The target was large ribosomal subunit protein uL22 from Alphaproteobacteria. Its site combined a helical patch with loops rich in lysine and arginine.

Target sequence: MSKDKNPRRVADNEAMAKTRMLRTSPQKLNLVAAMIRGKKVEKALTDLTFSKKRIAGDVKKCLQSAIANAENNHNLDVDELVVAEAWVGKNLVMKRGRPRARGRFGKIVKPFSELTITVRQVEEQA

Starting minibinder, 86 residues: GEEELRDAIMDAIYENVEYFDSESQLDFALSFLQYLVENIEEADEDISYFVEYVSGTLIQKYYEKGNLARGSEALDAYDAFPDKFQ

Every structure and outcome here was computed, and none was confirmed by experiment. Each design was made from the best one so far, the incumbent, and compared with it.

Introducing Y63H sharply lowered predicted binding. On binder helix 3, Y63 had rested against target N30 and A34 and hydrogen-bonded to R37. Histidine is smaller and more polar, so it may have covered that patch poorly, but the variant could not be placed reliably on the target.

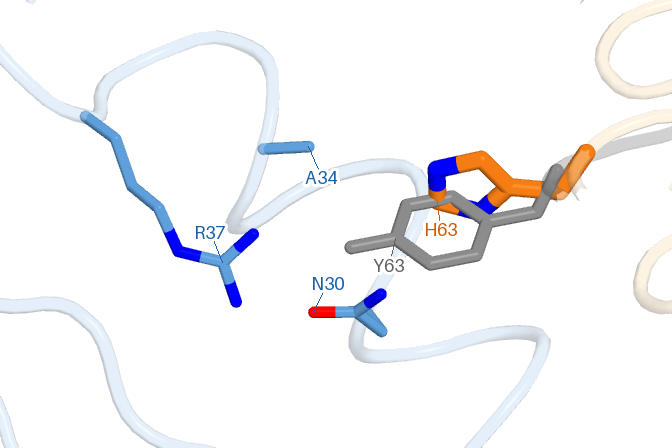
Y63H near target N30, A34 and R37, with the old side chain gray, the new one orange and target residues blue. Throughout, dashed lines are the polar contacts of just the one model drawn; the text follows the consensus of the predictions, so the two can differ.

The computed outcome for Q60L, against the incumbent, was a large loss. Q60, also on helix 3, had lain against target Q27. A polar amide may suit that neighbor better than leucine, though no dependable complex emerged to show it.

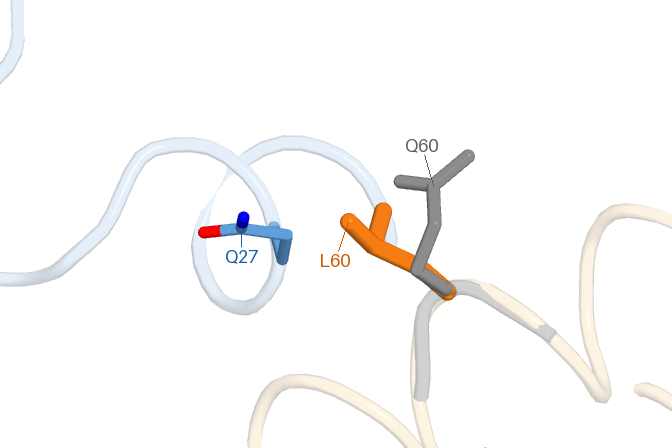
Q60L laid onto the earlier design's pose, beside target Q27.

With D11M+L68V+S72W, modelled binding appeared greatly diminished. D11 on helix 1 had formed a salt bridge with target R104. On helix 4, L68 had grazed target L31 and M35, and S72 had hydrogen-bonded to target K53. Removing polar partners of basic residues was a plausible cost, but the new arrangement was uncertain and no substitution could be blamed alone.

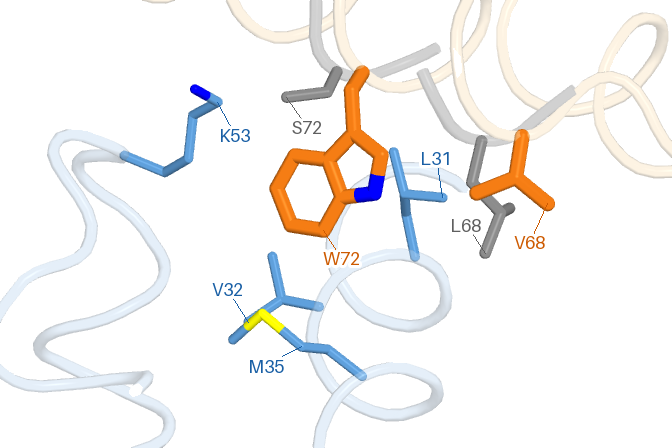
S72W and L68V with target L31, V32, M35 and K53.

I59M seemed to hurt predicted binding badly. I59 on helix 3 had nestled against target Q27, K28 and L31, and the variant found no convincing position. Both side chains are hydrophobic, which suggested that isoleucine's compact, branched shape mattered.

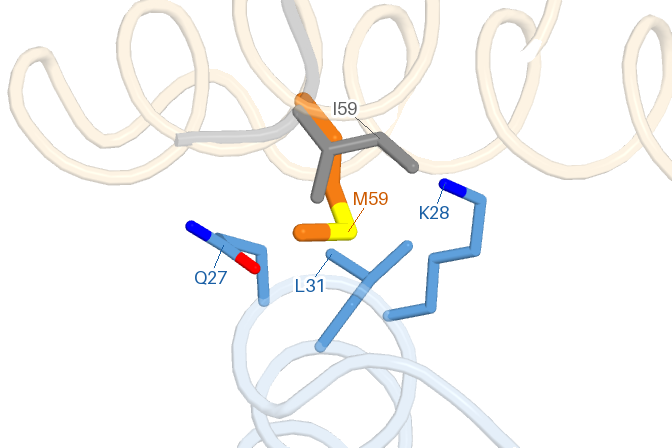
I59M laid onto the earlier design's pose, with target Q27, K28 and L31.

Introducing Y78I cut computed binding severely. The ring of Y78 on helix 4 had lain against target K28. Isoleucine probably offered too little surface for lysine's long aliphatic stem, although its own contacts could not be determined.

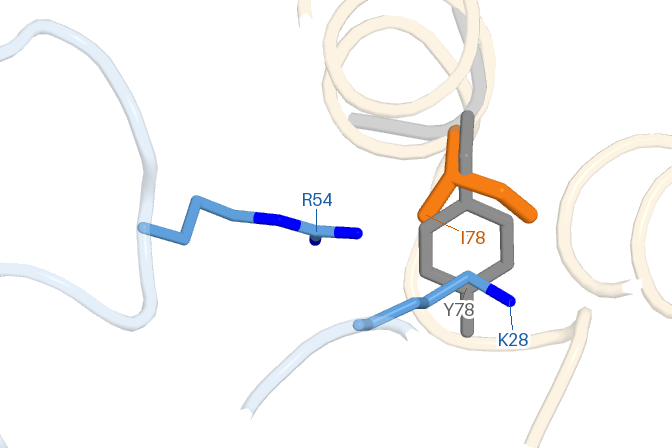
Y78I laid onto the earlier design's pose, with target K28 and R54.

For Y63M, the predicted outcome was a gain, and this design became the incumbent. Methionine kept the contact with target N30 and reached L31, giving up A34 and the hydrogen bond to R37. Alongside the histidine result, this suggested that nonpolar packing mattered more here than a ring or a hydrogen bond. Elsewhere, binder D79 gained a backbone hydrogen bond to target R54, while binder Y14 lost its hydrogen bond to target F105 and binder I59 left target L31.

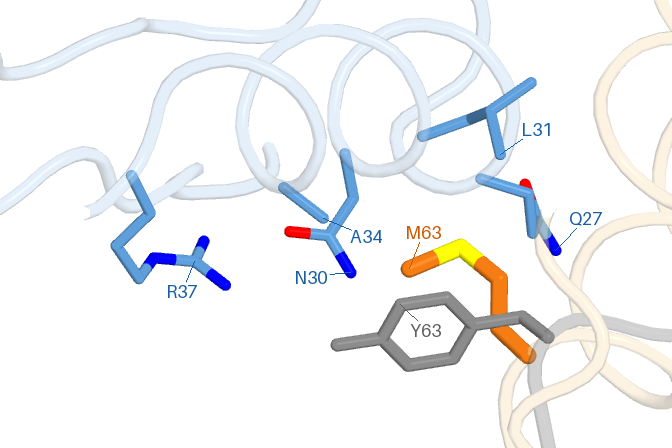
Y63M with target Q27, N30, L31, A34 and R37.

In the presence of D46A+Y49Q+E52I, all on helix 3, modelled binding appeared diminished. Alanine gave up D46's packing and hydrogen bonds along the target's G103 to F105 stretch. Q49 still met target F105 and I108 and added a hydrogen bond to the G106 backbone. I52 kept a backbone hydrogen bond to target K28 but lost the salt bridge. Binder D7 and D11 also lost their bridges to target R104, so poorer charge pairing may have explained the combined result.

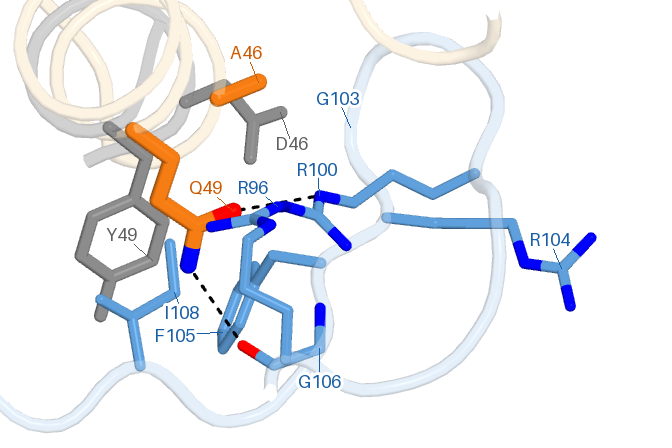
Y49Q and D46A with target residues including G103, R104, F105, G106 and I108.

E52L alone seemed to do serious harm to predicted binding, leaving no trustworthy complex. Like isoleucine, leucine could not reproduce the salt bridge from E52 to target K28, so this incumbent probably depended on an acid near that lysine.

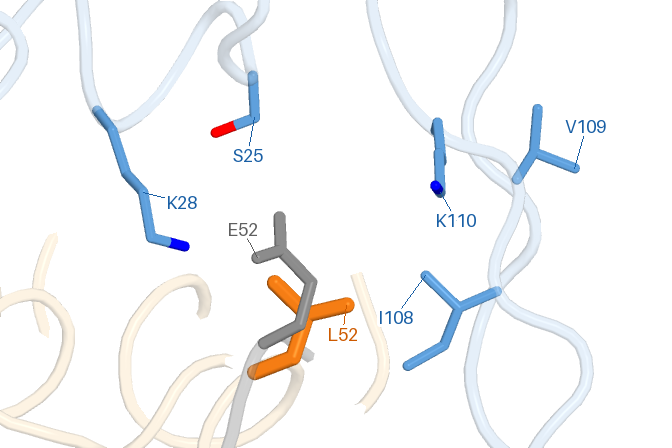
E52L with target S25, K28, I108, V109 and K110.

Introducing D83E left computed binding about the same, and the incumbent stayed. This binder loop position kept its salt bridge to target R54 and added some packing against it. Either acid apparently served.

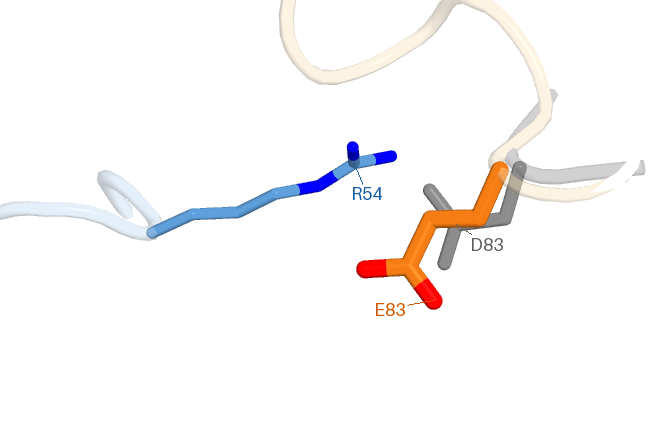
D83E beside target R54.

The predicted outcome for D11T+Y14M+Y53N was a gain, and all three were carried forward with M63. On helix 1, T11 replaced the salt bridge to target R104 with a hydrogen bond, and M14 lay against target F105 as tyrosine had. Position 53 on helix 3 had no stable target contact before or after. Binder S48 and Y49 gained hydrogen bonds to target R100 and the F105 backbone, respectively, and binder E52 reached target K110, while binder D7 and F50 lost packing. The loop interface may have resettled favorably, but the credit belonged to the group.

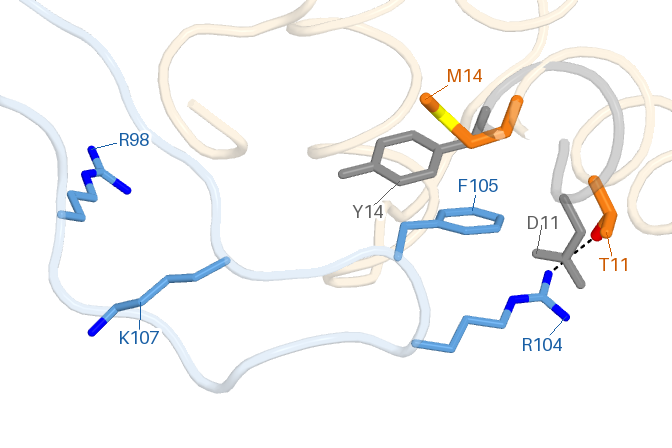
Y14M and D11T with target R98, R104, F105 and K107.

With D7E+D44L+D83W, modelled binding appeared much weaker. E7 on helix 1 preserved the salt bridge to target R104. In the binder's loops, L44 lost a marginal contact with target R100, and W83 lost the bridge to target R54. Binder S48's hydrogen bond to target R100 also disappeared. Losing the acid at 83 was a reasonable suspect, though it was never tested alone.

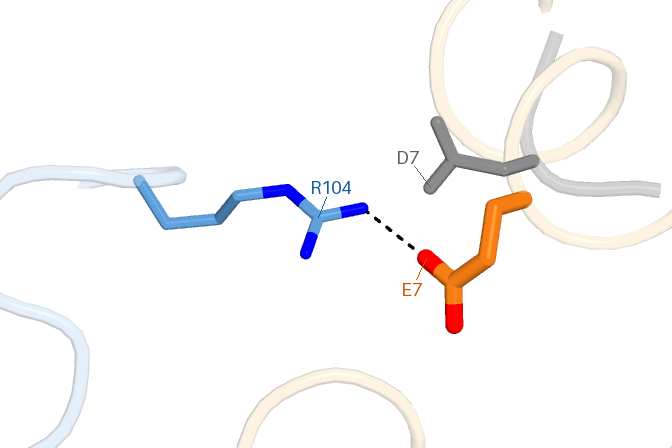
D7E beside target R104.

D7N seemed neutral for predicted binding and was not kept. The salt bridge to target R104 vanished, as did binder M10's packing against target F105. That bridge looked dispensable, perhaps because R104 had other binder partners.

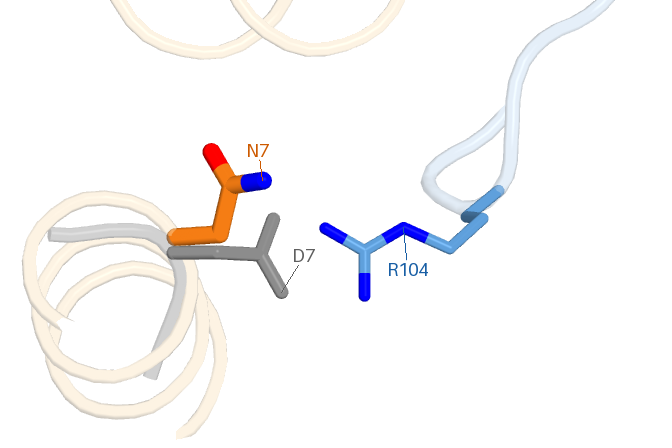
D7N beside target R104.

Introducing A80E left expected binding essentially intact, so the incumbent remained. Both side chains at this helix 4 position only skimmed target R54. An added negative charge apparently offered little without forming a real pair.

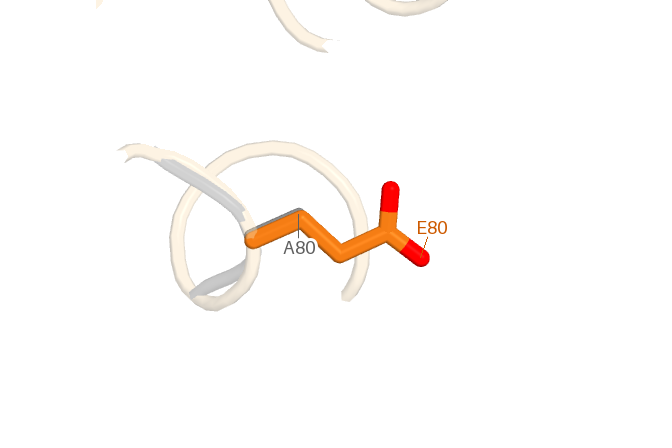
A80E, with no target residue close enough to be drawn.

The computed outcome for L75F was a large loss. L75 on helix 4 had fitted against target K28, L31 and K53. Phenylalanine kept those neighbors and added V32 and I55, but hydrogen bonds from binder S48, E52 and K84 to the target were lost. The larger ring may have shifted the binder enough to spoil contacts elsewhere.

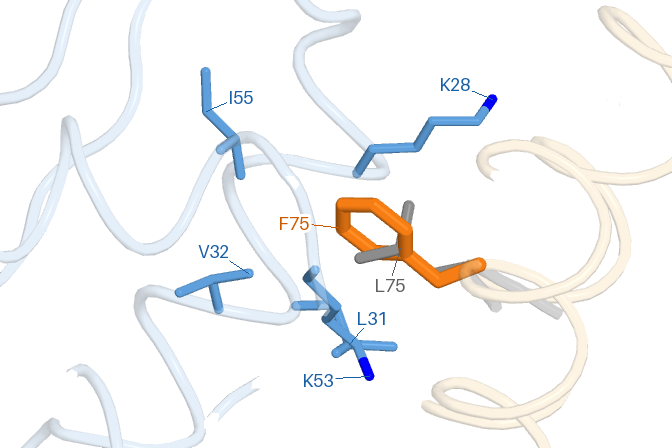
L75F with target K28, L31, V32, K53 and I55.

In the presence of G56D, predicted binding appeared enhanced, making this design the incumbent. Glycine on helix 3 had scarcely reached target Q27 and K28. Aspartate hydrogen-bonded to target S25, leaned on Q27 and formed a salt bridge with K28, while binder E52 lost its own bridge to that lysine. The short acid probably filled an unused polar space and took over the charge pairing.

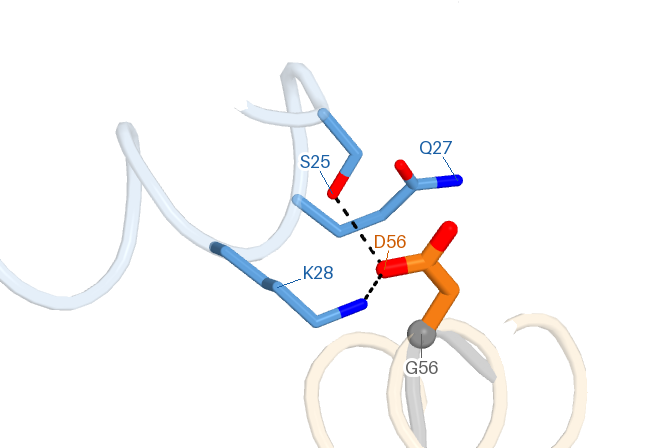
G56D with target S25, Q27 and K28.

D56E seemed to hurt modelled binding. Glutamate made the same kinds of contact with target S25, Q27 and K28, so the local contacts did not explain the drop. Binder E52 regained its bridge, among other additions, but binder Y49 and S55 lost hydrogen bonds to target F105 and K28. The extra methylene may have nudged helix 3 out of position.

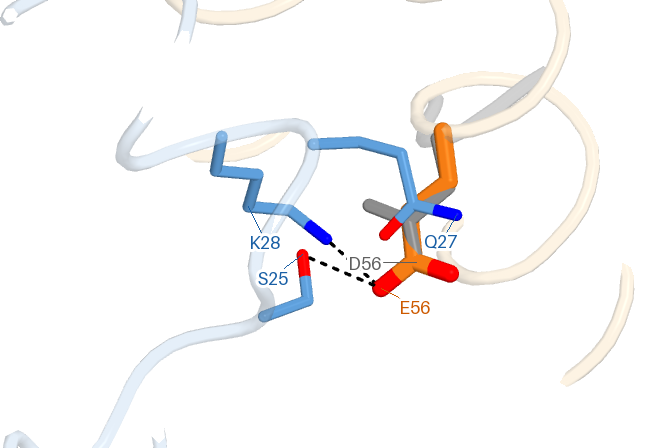
D56E with target S25, Q27 and K28.

Introducing E45D left predicted binding roughly unchanged, and it was not retained. This helix 3 residue stayed against target A101 and also reached I108. Possibly offsetting that, binder E52 left target K110 and binder F85 lost a backbone hydrogen bond to target R100.

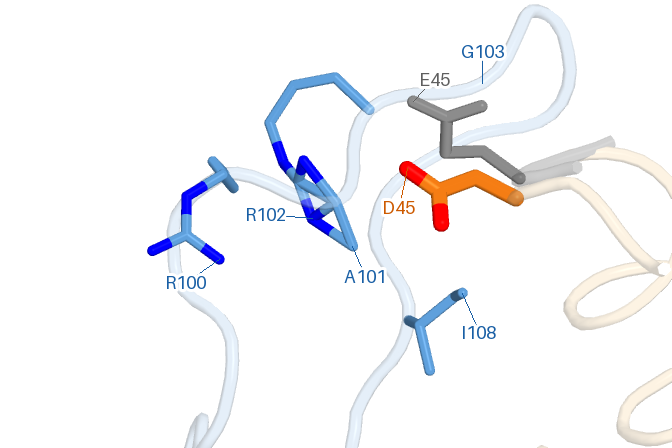
E45D with target R100, A101, R102, G103 and I108.

For G71E, the computed outcome was a heavy loss. G71 on helix 4 had just brushed target L31. A long, charged side chain probably fitted poorly beside that leucine, although there was no reliable complex to inspect.

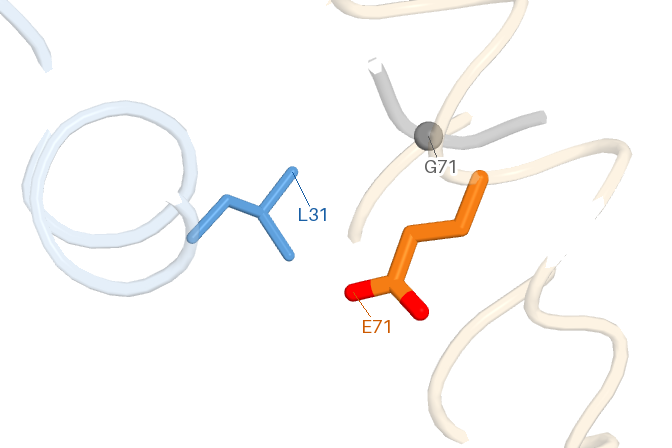
G71E beside target L31.

The best design overall carried D11T+Y14M+Y53N+G56D+Y63M. Its predicted binding ranked far above that of the start, and its interface was modelled with confidence.

Final sequence: GEEELRDAIMTAIMENVEYFDSESQLDFALSFLQYLVENIEEADEDISYFVENVSDTLIQKYMEKGNLARGSEALDAYDAFPDKFQ

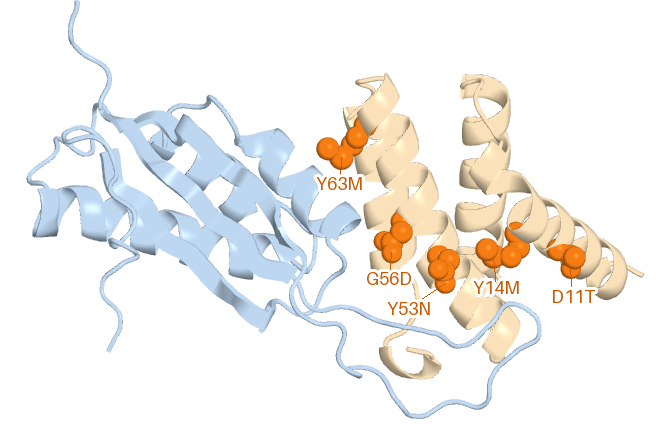
The whole final complex, with the target pale blue, the binder pale orange and side chains that differ from the start as orange spheres.

Taken together, the predictions favored closely fitted hydrophobic side chains against the target's helical patch: branched I59, flexible M63, leucine at 75 and the ring of Y78. They also favored an acid paired with target K28, best supplied by aspartate at binder position 56. On the neighboring target loop, binder S72 and D76 engaged K53, while binder D79 and D83 engaged R54, with either acid acceptable at 83. Target R104 and F105 were held by polar T11 and D46 and by packing from M14 and Y49, though those binder positions were only varied in groups.

The predictions argued against histidine at 63, leucine at 60, hydrophobic replacements for E52, a longer acid at 56, and added bulk at 71 or 75. Despite the basic surface, they did not reward negative charge everywhere: adding it at 80 or removing it at 7 changed little, so an acid's position and reach appeared to matter more than net charge.